The target was the tRNA 5-methylaminomethyl-2-thiouridine biosynthesis bifunctional protein MnmC from a termite gut metagenome, possibly represented by a single domain.

Target sequence: MGMKHSAVSAIQILEIGFGTGLNAFLTLLAAGQLGRQIHYTAIERYPLSWETVEGLEYSDNPLFRMLHDAIWNTEITITPHFVLHKIEDDFTKYTSFTETYDVVYFDAFAPEKQPEMWSRQLFEYLYNRMNEGGILTTYCSKGAIRRMLQDIGFTVERLPGPSGGKREILRAKKKNV

Starting minibinder sequence: MSEETEAQRAERILKRLIEVAQKVMKNVPPRERFKVILFLVMAIKYYTEEELVEFVIEEAKKQ

The two are predicted to dock like this:
């Protein structure tokens, strides 16, 4: 047995809004490029059924089905390199995260649709739950959100939206200082 | 014709992600490579490969 595992820690990913599971599945498929174990935590208030995600079709990809079949609120090993922890709860009130995270995907509806998800207090909480050098990624073009992230302490970069002037990706980094 | 499942969509997207990663990874220090790959997971759905290559390379020049 290799006893070096404590020196090579898992990549800790937190996703706000599991949705269809697309980001989790892409991460699982990309894991071969990472060379490290992944612990993927996702919190979702309104889980989608398999039927909603794939209709009545049986998927030929059993790993994607496993992500959906994984029991909520339980850590499930999907592959030797990928552990999934789906949490069915309200992120705006959840205070029980047990890890600090290297990567945060903030995949919520736009601020005008779900303003309660975009409060400063929630992003301060996320900042404090992130490892130094960690990144948070979100699809949002609001200048107020960008400035709020900067004021909390993130270094924020913008990738303009594909159609110019629409939504864009913000990448917020927690600096090593 | 347009009956791509979400899993099939993910596999198509992964091919594009790997192509971008292969073009940029030499510019990224080994310790930071996982963050680039995981950033691409989110970004690849919304941007062209050329846009992402340019962004990652420009970012690497800063550090």
């Amino acid at each position: 047995m290799g006893m070096k595992h404590s020196a090579v820690s898992a990549i800790q990913i937190l996703e706000i809004g599991f949705g269809t599971g697309l980001n989790a599945f892409l991460t699982l498929l990309a894991a071969g490029q990472l060379g490290r174990q992944i612990h993927y935590t996702a919190i979702e208030r309104y889980p989608l059924s398999w039927e909603t995600v794939e209709g009545l079709e049986y998927s030929d990809n059993p790993l994607f089905r496993m992500l959906h079949d994984a029991i909520w609120n339980t850590e499930i090993t999907i592959t030797p390199h990928f552990v999934l922890h789906k949490i069915e709860d309200d992120f705006t009130k959840y205070t029980s995260f047990t890890e600090t995270y290297d990567v945060v995907y903030f995949d919520a509806f736009a601020p005008e649709k779900q303003p309660e998800m975009w409060s400063r207090q929630l992003f301060e909480y996320l900042y404090n739950r992130m490892n130094e050098g960690g990144i948070l990624t979100t699809y949002c073009s609001k200048g107020a959100i960008r400035r709020m992230l900067q004021d909390i302490g993130f270094t924020v970069e913008r990738l303009p939206g594909p159609s110019g002037g629409k939504r864009e990706i913000l990448r917020a980094k927690k600096k090593n200082v | 014709m347009s009956e791509e499942t979400e899993a099939q969509r993910a596999e198509r997207i992964l091919k594009r992600l790997i192509e971008v990663a292969q073009k940029v990874m030499k510019n990224v220090p080994p310790r930071e490579r996982f963050k680039v790959i995981l950033f691409l997971v989110m970004a690849i759905k919304y941007y062209t490969e050329e846009e992402l290559v340019e962004f990652v390379i420009e970012e690497a020049k800063k550090q």

All structures and outcomes described here were computed rather than measured, and real binding may differ.

## Candidate 1: F34L

With F34L, predicted affinity decreased sharply relative to the starting design, which served as the reference. Binder F34, in the second helix, had rested against target I11 and D102, whereas the leucine variant could not be placed reliably. Leucine is also hydrophobic, so the loss suggested a need for the size or flat face of an aromatic ring.

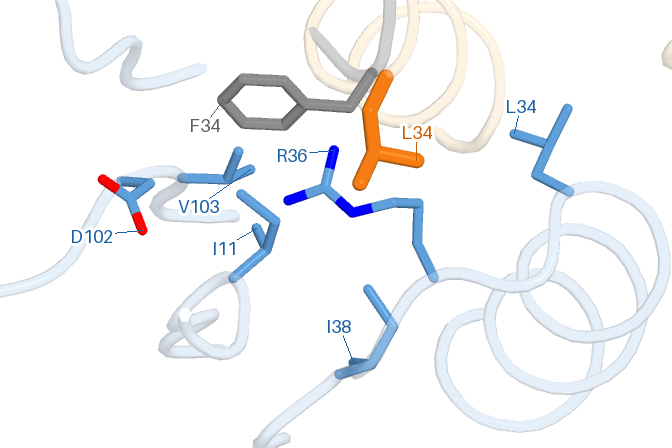
F34L is shown near target I11 and D102, with the old side chain in gray, the new one in orange and target residues in blue. Throughout, dashed lines are the polar contacts of just the one model drawn; the text counts only contacts that most of the models share.

## Candidate 2: I37V, K45E and F55M

The combination of I37V, K45E and F55M was strongly disfavored by the calculation, and no dependable binding mode emerged. In the reference, binder I37 lay against target Q33 and L34, binder K45 touched target L22 and hydrogen bonded to N23, and binder F55 covered target L159. A shorter side chain, a reversed charge and a lost ring could each have contributed.

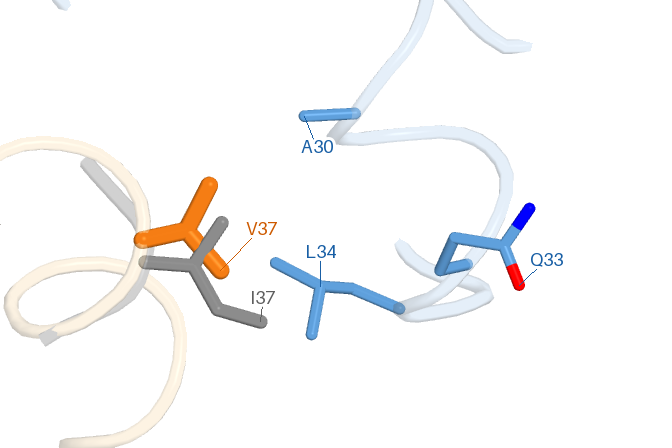
I37V is shown beside target A30, Q33 and L34.

## Candidate 3: L38F, F39Y and Y47E

The modelled interaction became much weaker with L38F, F39Y and Y47E, leaving the binder's position uncertain. Binder L38 had nestled among target I13, L34 and V103, and binder F39 had met target T137, I169 and R171. From a loop, binder Y47 had made both close contacts and backbone hydrogen bonds with target L159, P160 and I169. Crowding at the first two sites and loss of the ring at the third were plausible but inseparable causes.

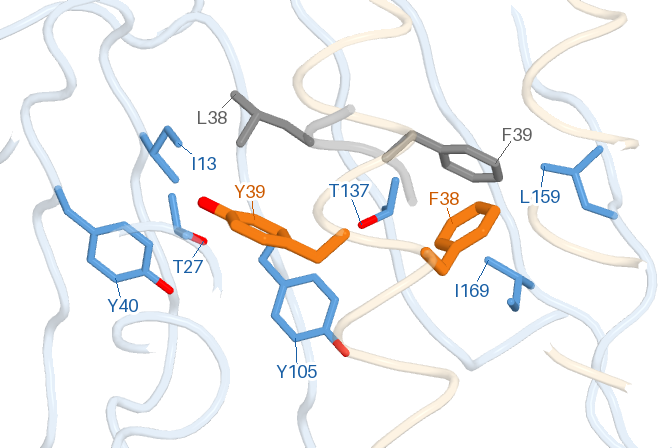
L38F and F39Y are shown among target I13, Y105, T137 and I169.

## Candidate 4: F55K

F55K alone caused a large decrease in predicted affinity. The phenylalanine, in the binder's third helix, had lain over target L159, and with lysine the complex could no longer be modelled with confidence. A flexible, charged side chain was probably a poor cover for this nonpolar loop residue.

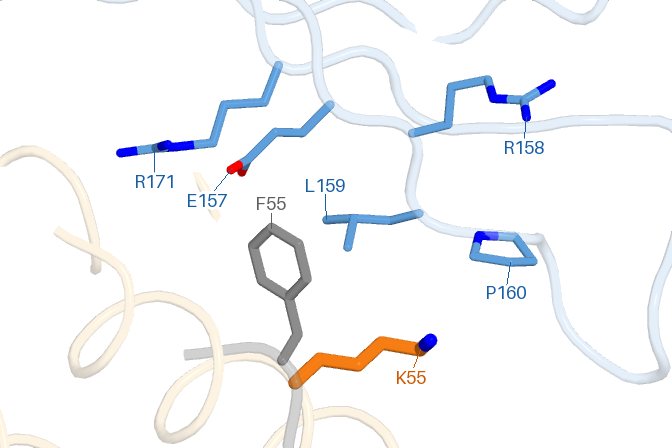
F55K is shown next to target L159, with E157 and R171 nearby.

## Candidate 5: L38Q

The calculation heavily disfavored L38Q and yielded no trustworthy placement. Binder L38 had occupied the hydrophobic patch of target I13, L34 and V103, with a backbone hydrogen bond to Y105. Glutamine is of broadly similar size, which pointed to the cost of burying its polar amide among aliphatic side chains.

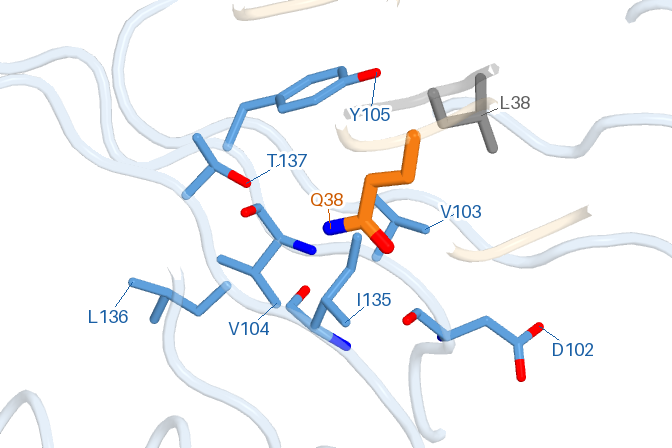
L38Q, overlaid on the reference pose, is shown near target V103 and Y105.

## Candidate 6: K35H, V41S and F55D

Together, K35H, V41S and F55D greatly weakened the modelled interaction, and the binding mode was unresolved. Binder K35 had hydrogen bonded to the backbone of target G133 and leaned on I135, while binder V41 had fitted against target N23, L26 and Y105. Histidine has less reach than lysine, serine offers less nonpolar surface than valine, and aspartate again put a charge at the site facing target L159. Their individual effects remained unknown.

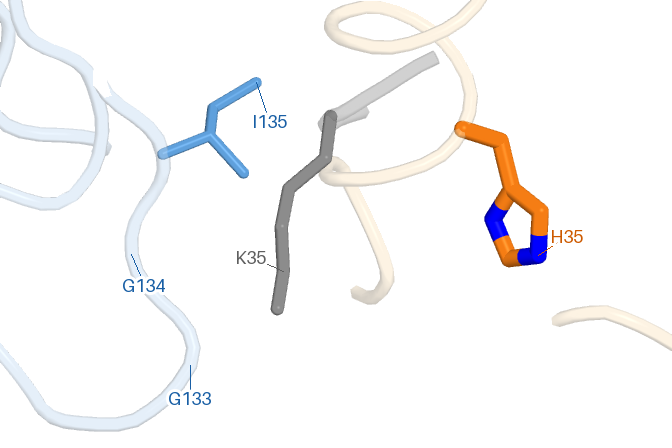
K35H, overlaid on the reference pose, is shown beside target G133, G134 and I135.

## Candidate 7: A7V

A7V increased predicted affinity, and this candidate became the reference. In the binder's first helix, alanine had touched target F25 and F64 and made a backbone hydrogen bond to E54. Valine lost that bond but kept the aromatic neighbors and also reached target S59 and N61. Binder E6 exchanged its contacts with target V53 and E54 for one with L56, and binder E11 lost its hydrogen bond to target N61. Fuller occupation of the space beside the aromatic rings apparently outweighed the lost bonds.

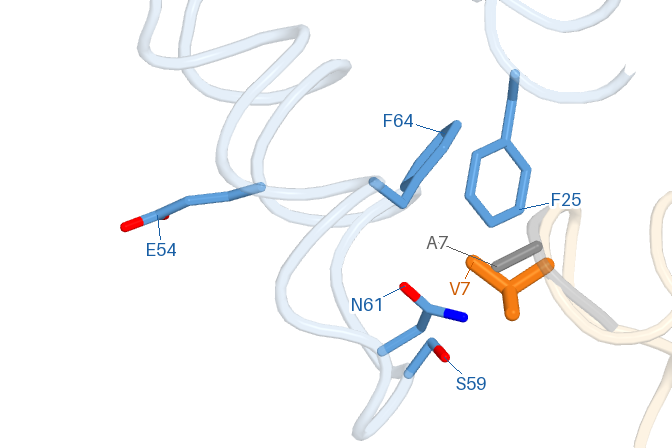
A7V is shown among target F25, E54, S59, N61 and F64.

## Candidate 8: I37W

Introducing I37W into the new reference made the modelled interaction much weaker. The tryptophan, in the second helix, retained isoleucine's contacts with target Q33 and L34 and added A30. However, binder E6 parted from target L56, and binder F39 from target I169. The bulky ring may have shifted the binder's seating, gaining locally at the expense of more distant contacts.

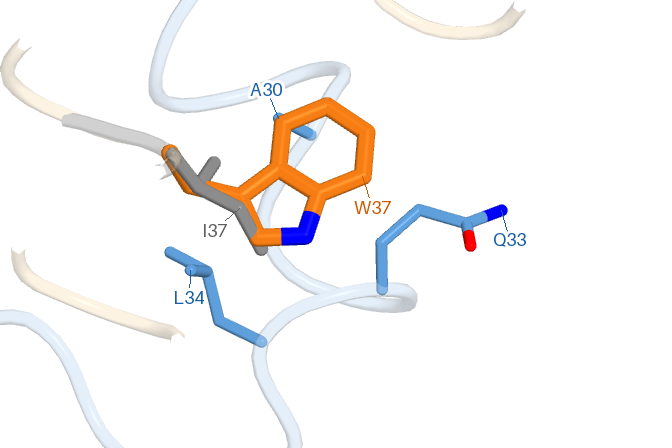
I37W is shown against target A30, Q33 and L34.

## Candidate 9: F34W

F34W left predicted affinity essentially unchanged and was not carried forward. Tryptophan met target I11 and D102 as phenylalanine had, and binder L38 gained a contact with target I11. Set beside F34L, this suggested that the site needed an aromatic ring but gained little from a larger one.

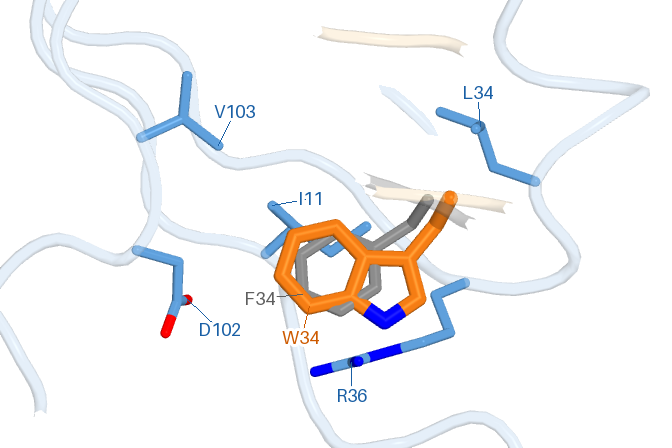
F34W is shown near target I11, L34, R36 and D102.

## Candidate 10: E6D, L38R and L52R

Predicted affinity fell steeply with E6D, L38R and L52R, and no reliable complex was obtained. Binder E6 had hydrogen bonded to target T20 and touched L56 and F64, whereas binder L52 had only grazed target L159. Arginine at binder position 38 brought a charge to the site facing target I13 and V103. Given the result of L38Q it was a likely contributor, although it was not tested alone.

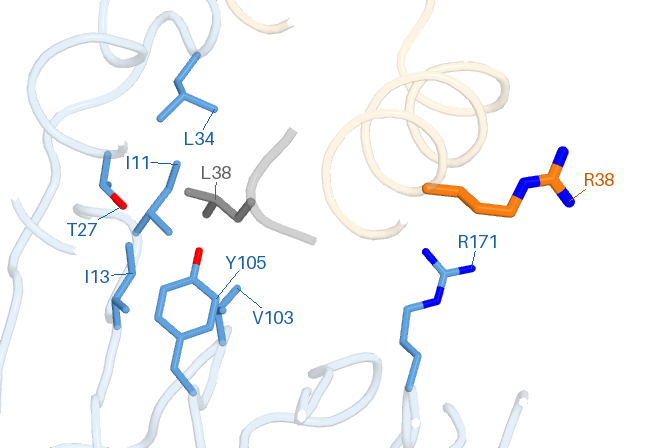
L38R, overlaid on the reference pose, is shown among target I13, L34, V103 and Y105.

## Candidate 11: I37H, V41Y and Y46M

I37H, V41Y and Y46M were strongly disfavored as a set, with no convincing arrangement of the two chains. Histidine added polarity opposite target Q33 and L34, and tyrosine added bulk where valine had fitted against target N23, L26 and Y105. Methionine removed the ring of binder Y46, which had contacted target Y139 and I169. Any of these could have disturbed the fit.

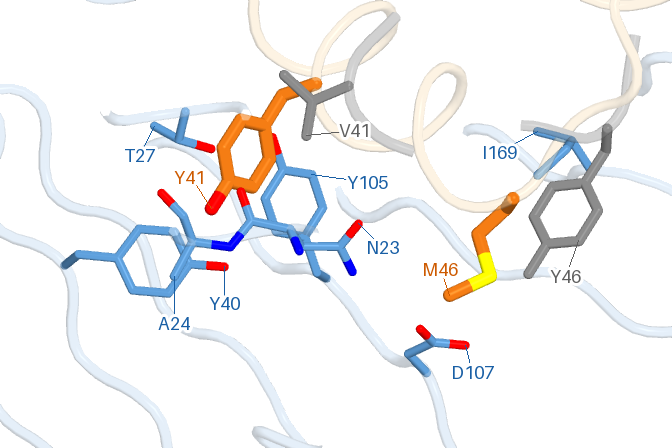
V41Y and Y46M, overlaid on the reference pose, are shown near target N23, Y105, D107 and I169.

## Candidate 12: V7M

The modelled interaction weakened greatly with V7M. Of valine's target partners, F25, S59, N61 and F64, methionine kept only N61. Binder E6 left target T20, L56 and F64 for Y58, and binder R9 came against target E57. The longer side chain seemed not to fit the space that valine had filled, rearranging this end of the interface.

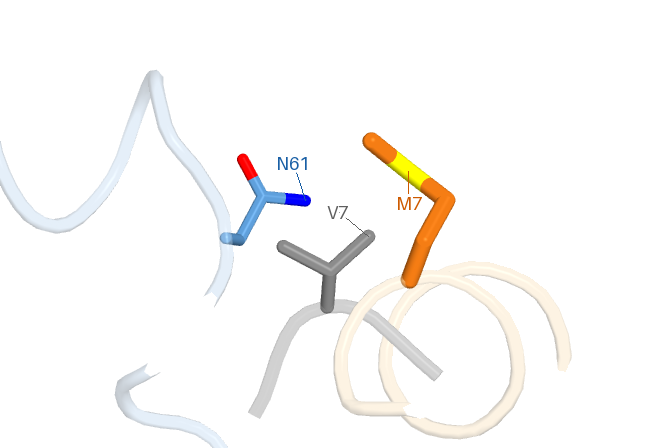
V7M is shown near target N61, with the reference binder overlaid on the new pose.

## Candidate 13: L14P

L14P produced a large drop in predicted affinity and left the binder without a well-defined placement. Binder L14 had rested on target L29 and A30 from within the first helix. Proline offers less hydrophobic reach and cannot donate a backbone hydrogen bond, so it probably compromised both the contact and the helix.

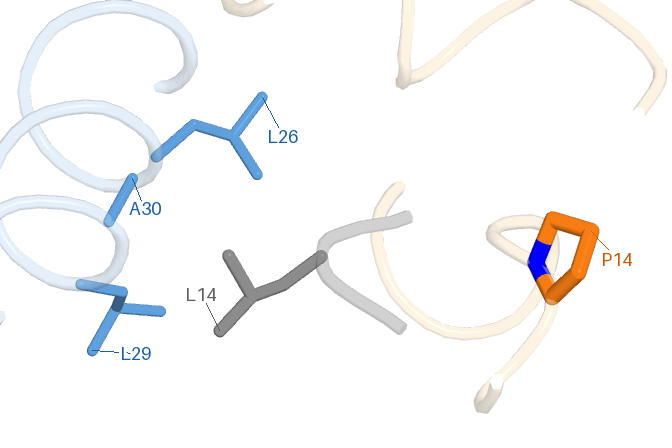
L14P, overlaid on the reference pose, is shown opposite target L26, L29 and A30.

## Candidate 14: V7I

V7I was disfavored by the calculation, though less severely than V7M. Isoleucine preserved the contacts with target F25, S59, N61 and F64, while binder E6 lost touch with target L56. This small change explained little by itself, but the series suggested a size limit, with alanine underfilling the site and residues larger than valine fitting less well.

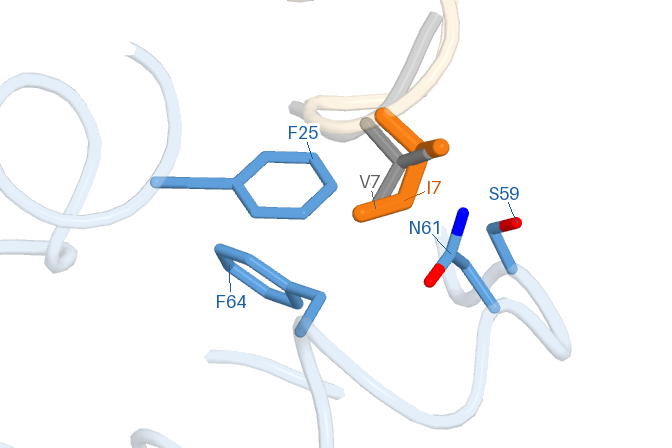
V7I is shown among target F25, S59, N61 and F64.

## Candidate 15: L17V

Predicted affinity decreased with L17V. Neither residue at this first-helix position touched the target consistently, yet binder F39 lost target I169, and binder V41 lost target N23 and Y105. The effect was presumably indirect: valine is smaller and less suited to helices, and may have altered how the binder's own helices were held together.

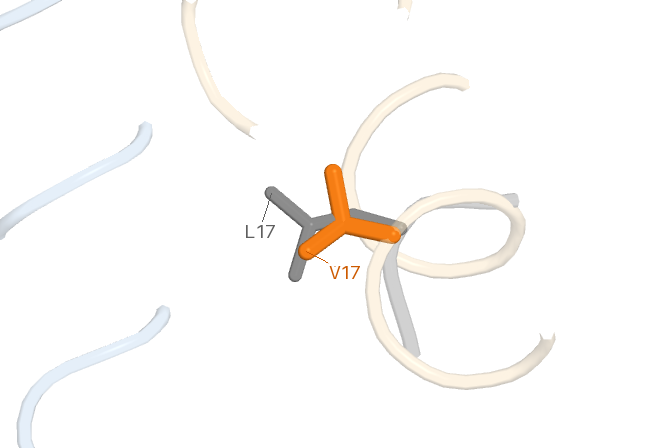
L17V is shown with no target residue close enough to be drawn.

## Candidate 16: E6R, R33M and K45R

With E6R, R33M and K45R, the modelled interaction became stronger, and this candidate replaced the reference. Binder R6 gave up the glutamate's contacts with target T20, L56 and F64 and formed a salt bridge with target E57. Binder M33 settled against target L34, where arginine had made no lasting contact. Binder R45 lost the lysine's hydrogen bond to target N23 and only brushed L22, D107 and Y139.

Nearby, binder T5 gained a hydrogen bond to the backbone of target Y58, binder V7 exchanged target N61 and F64 for L22 and E57, and binder A10 left target F25. The new charge pair and hydrophobic contact were both plausible sources of the gain, but no mutation was isolated.

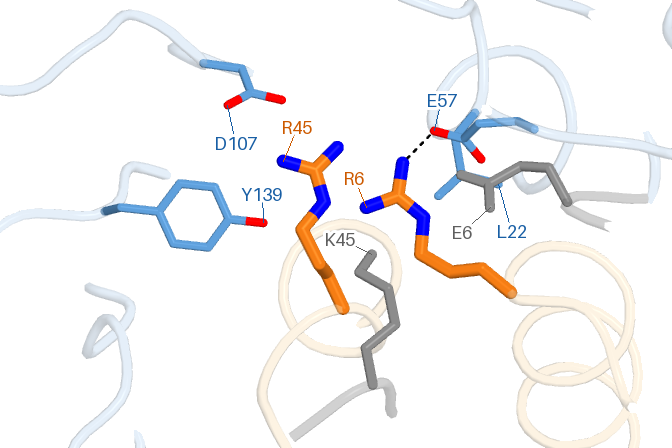
E6R and K45R are shown near target L22, E57, D107 and Y139, with the reference binder overlaid on the new pose.

## The final design

Candidate 16, carrying E6R, A7V, R33M and K45R, was the best design overall. Its predicted affinity was far higher than that of the starting design, and its interface was modelled with confidence.

Final sequence: MSEETRVQRAERILKRLIEVAQKVMKNVPPREMFKVILFLVMAIRYYTEEELVEFVIEEAKKQ

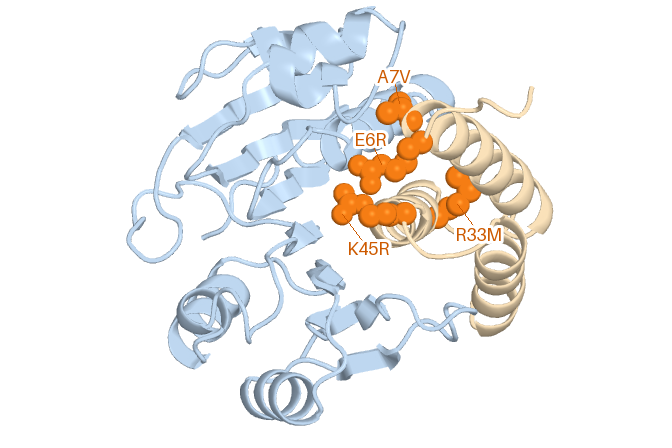
The whole final complex is shown with the target in pale blue, the binder in pale orange and the side chains that differ from the start as orange spheres.

## What the predictions favored

The predictions favored a largely hydrophobic second helix at the center of the interface. Single mutations supported an aromatic residue at binder position 34, near target I11, and leucine at 38, against target I13 and V103. In the other helices, they supported valine at 7 beside target F25, leucine at 14 against target A30, phenylalanine at 55 over target L159, and leucine at 17 as a probable internal support.

Binder F39, V41, M42, Y46 and Y47 extended the final interface across target Y105, T137, Y139 and I169, although none was tested alone. Around this core, binder R6, R31 and E59 formed salt bridges with target E57, D102 and R171, respectively. These pairs and methionine at binder position 33 belonged to the favored design, but their separate value was not established.

The calculations argued against polar or charged side chains at binder positions 38 and 55, loss of the ring at 34, tryptophan at 37, residues larger than valine at 7, and proline within the first helix. Overall, they favored closely sized nonpolar side chains on intact helices, with complementary charges at the edges.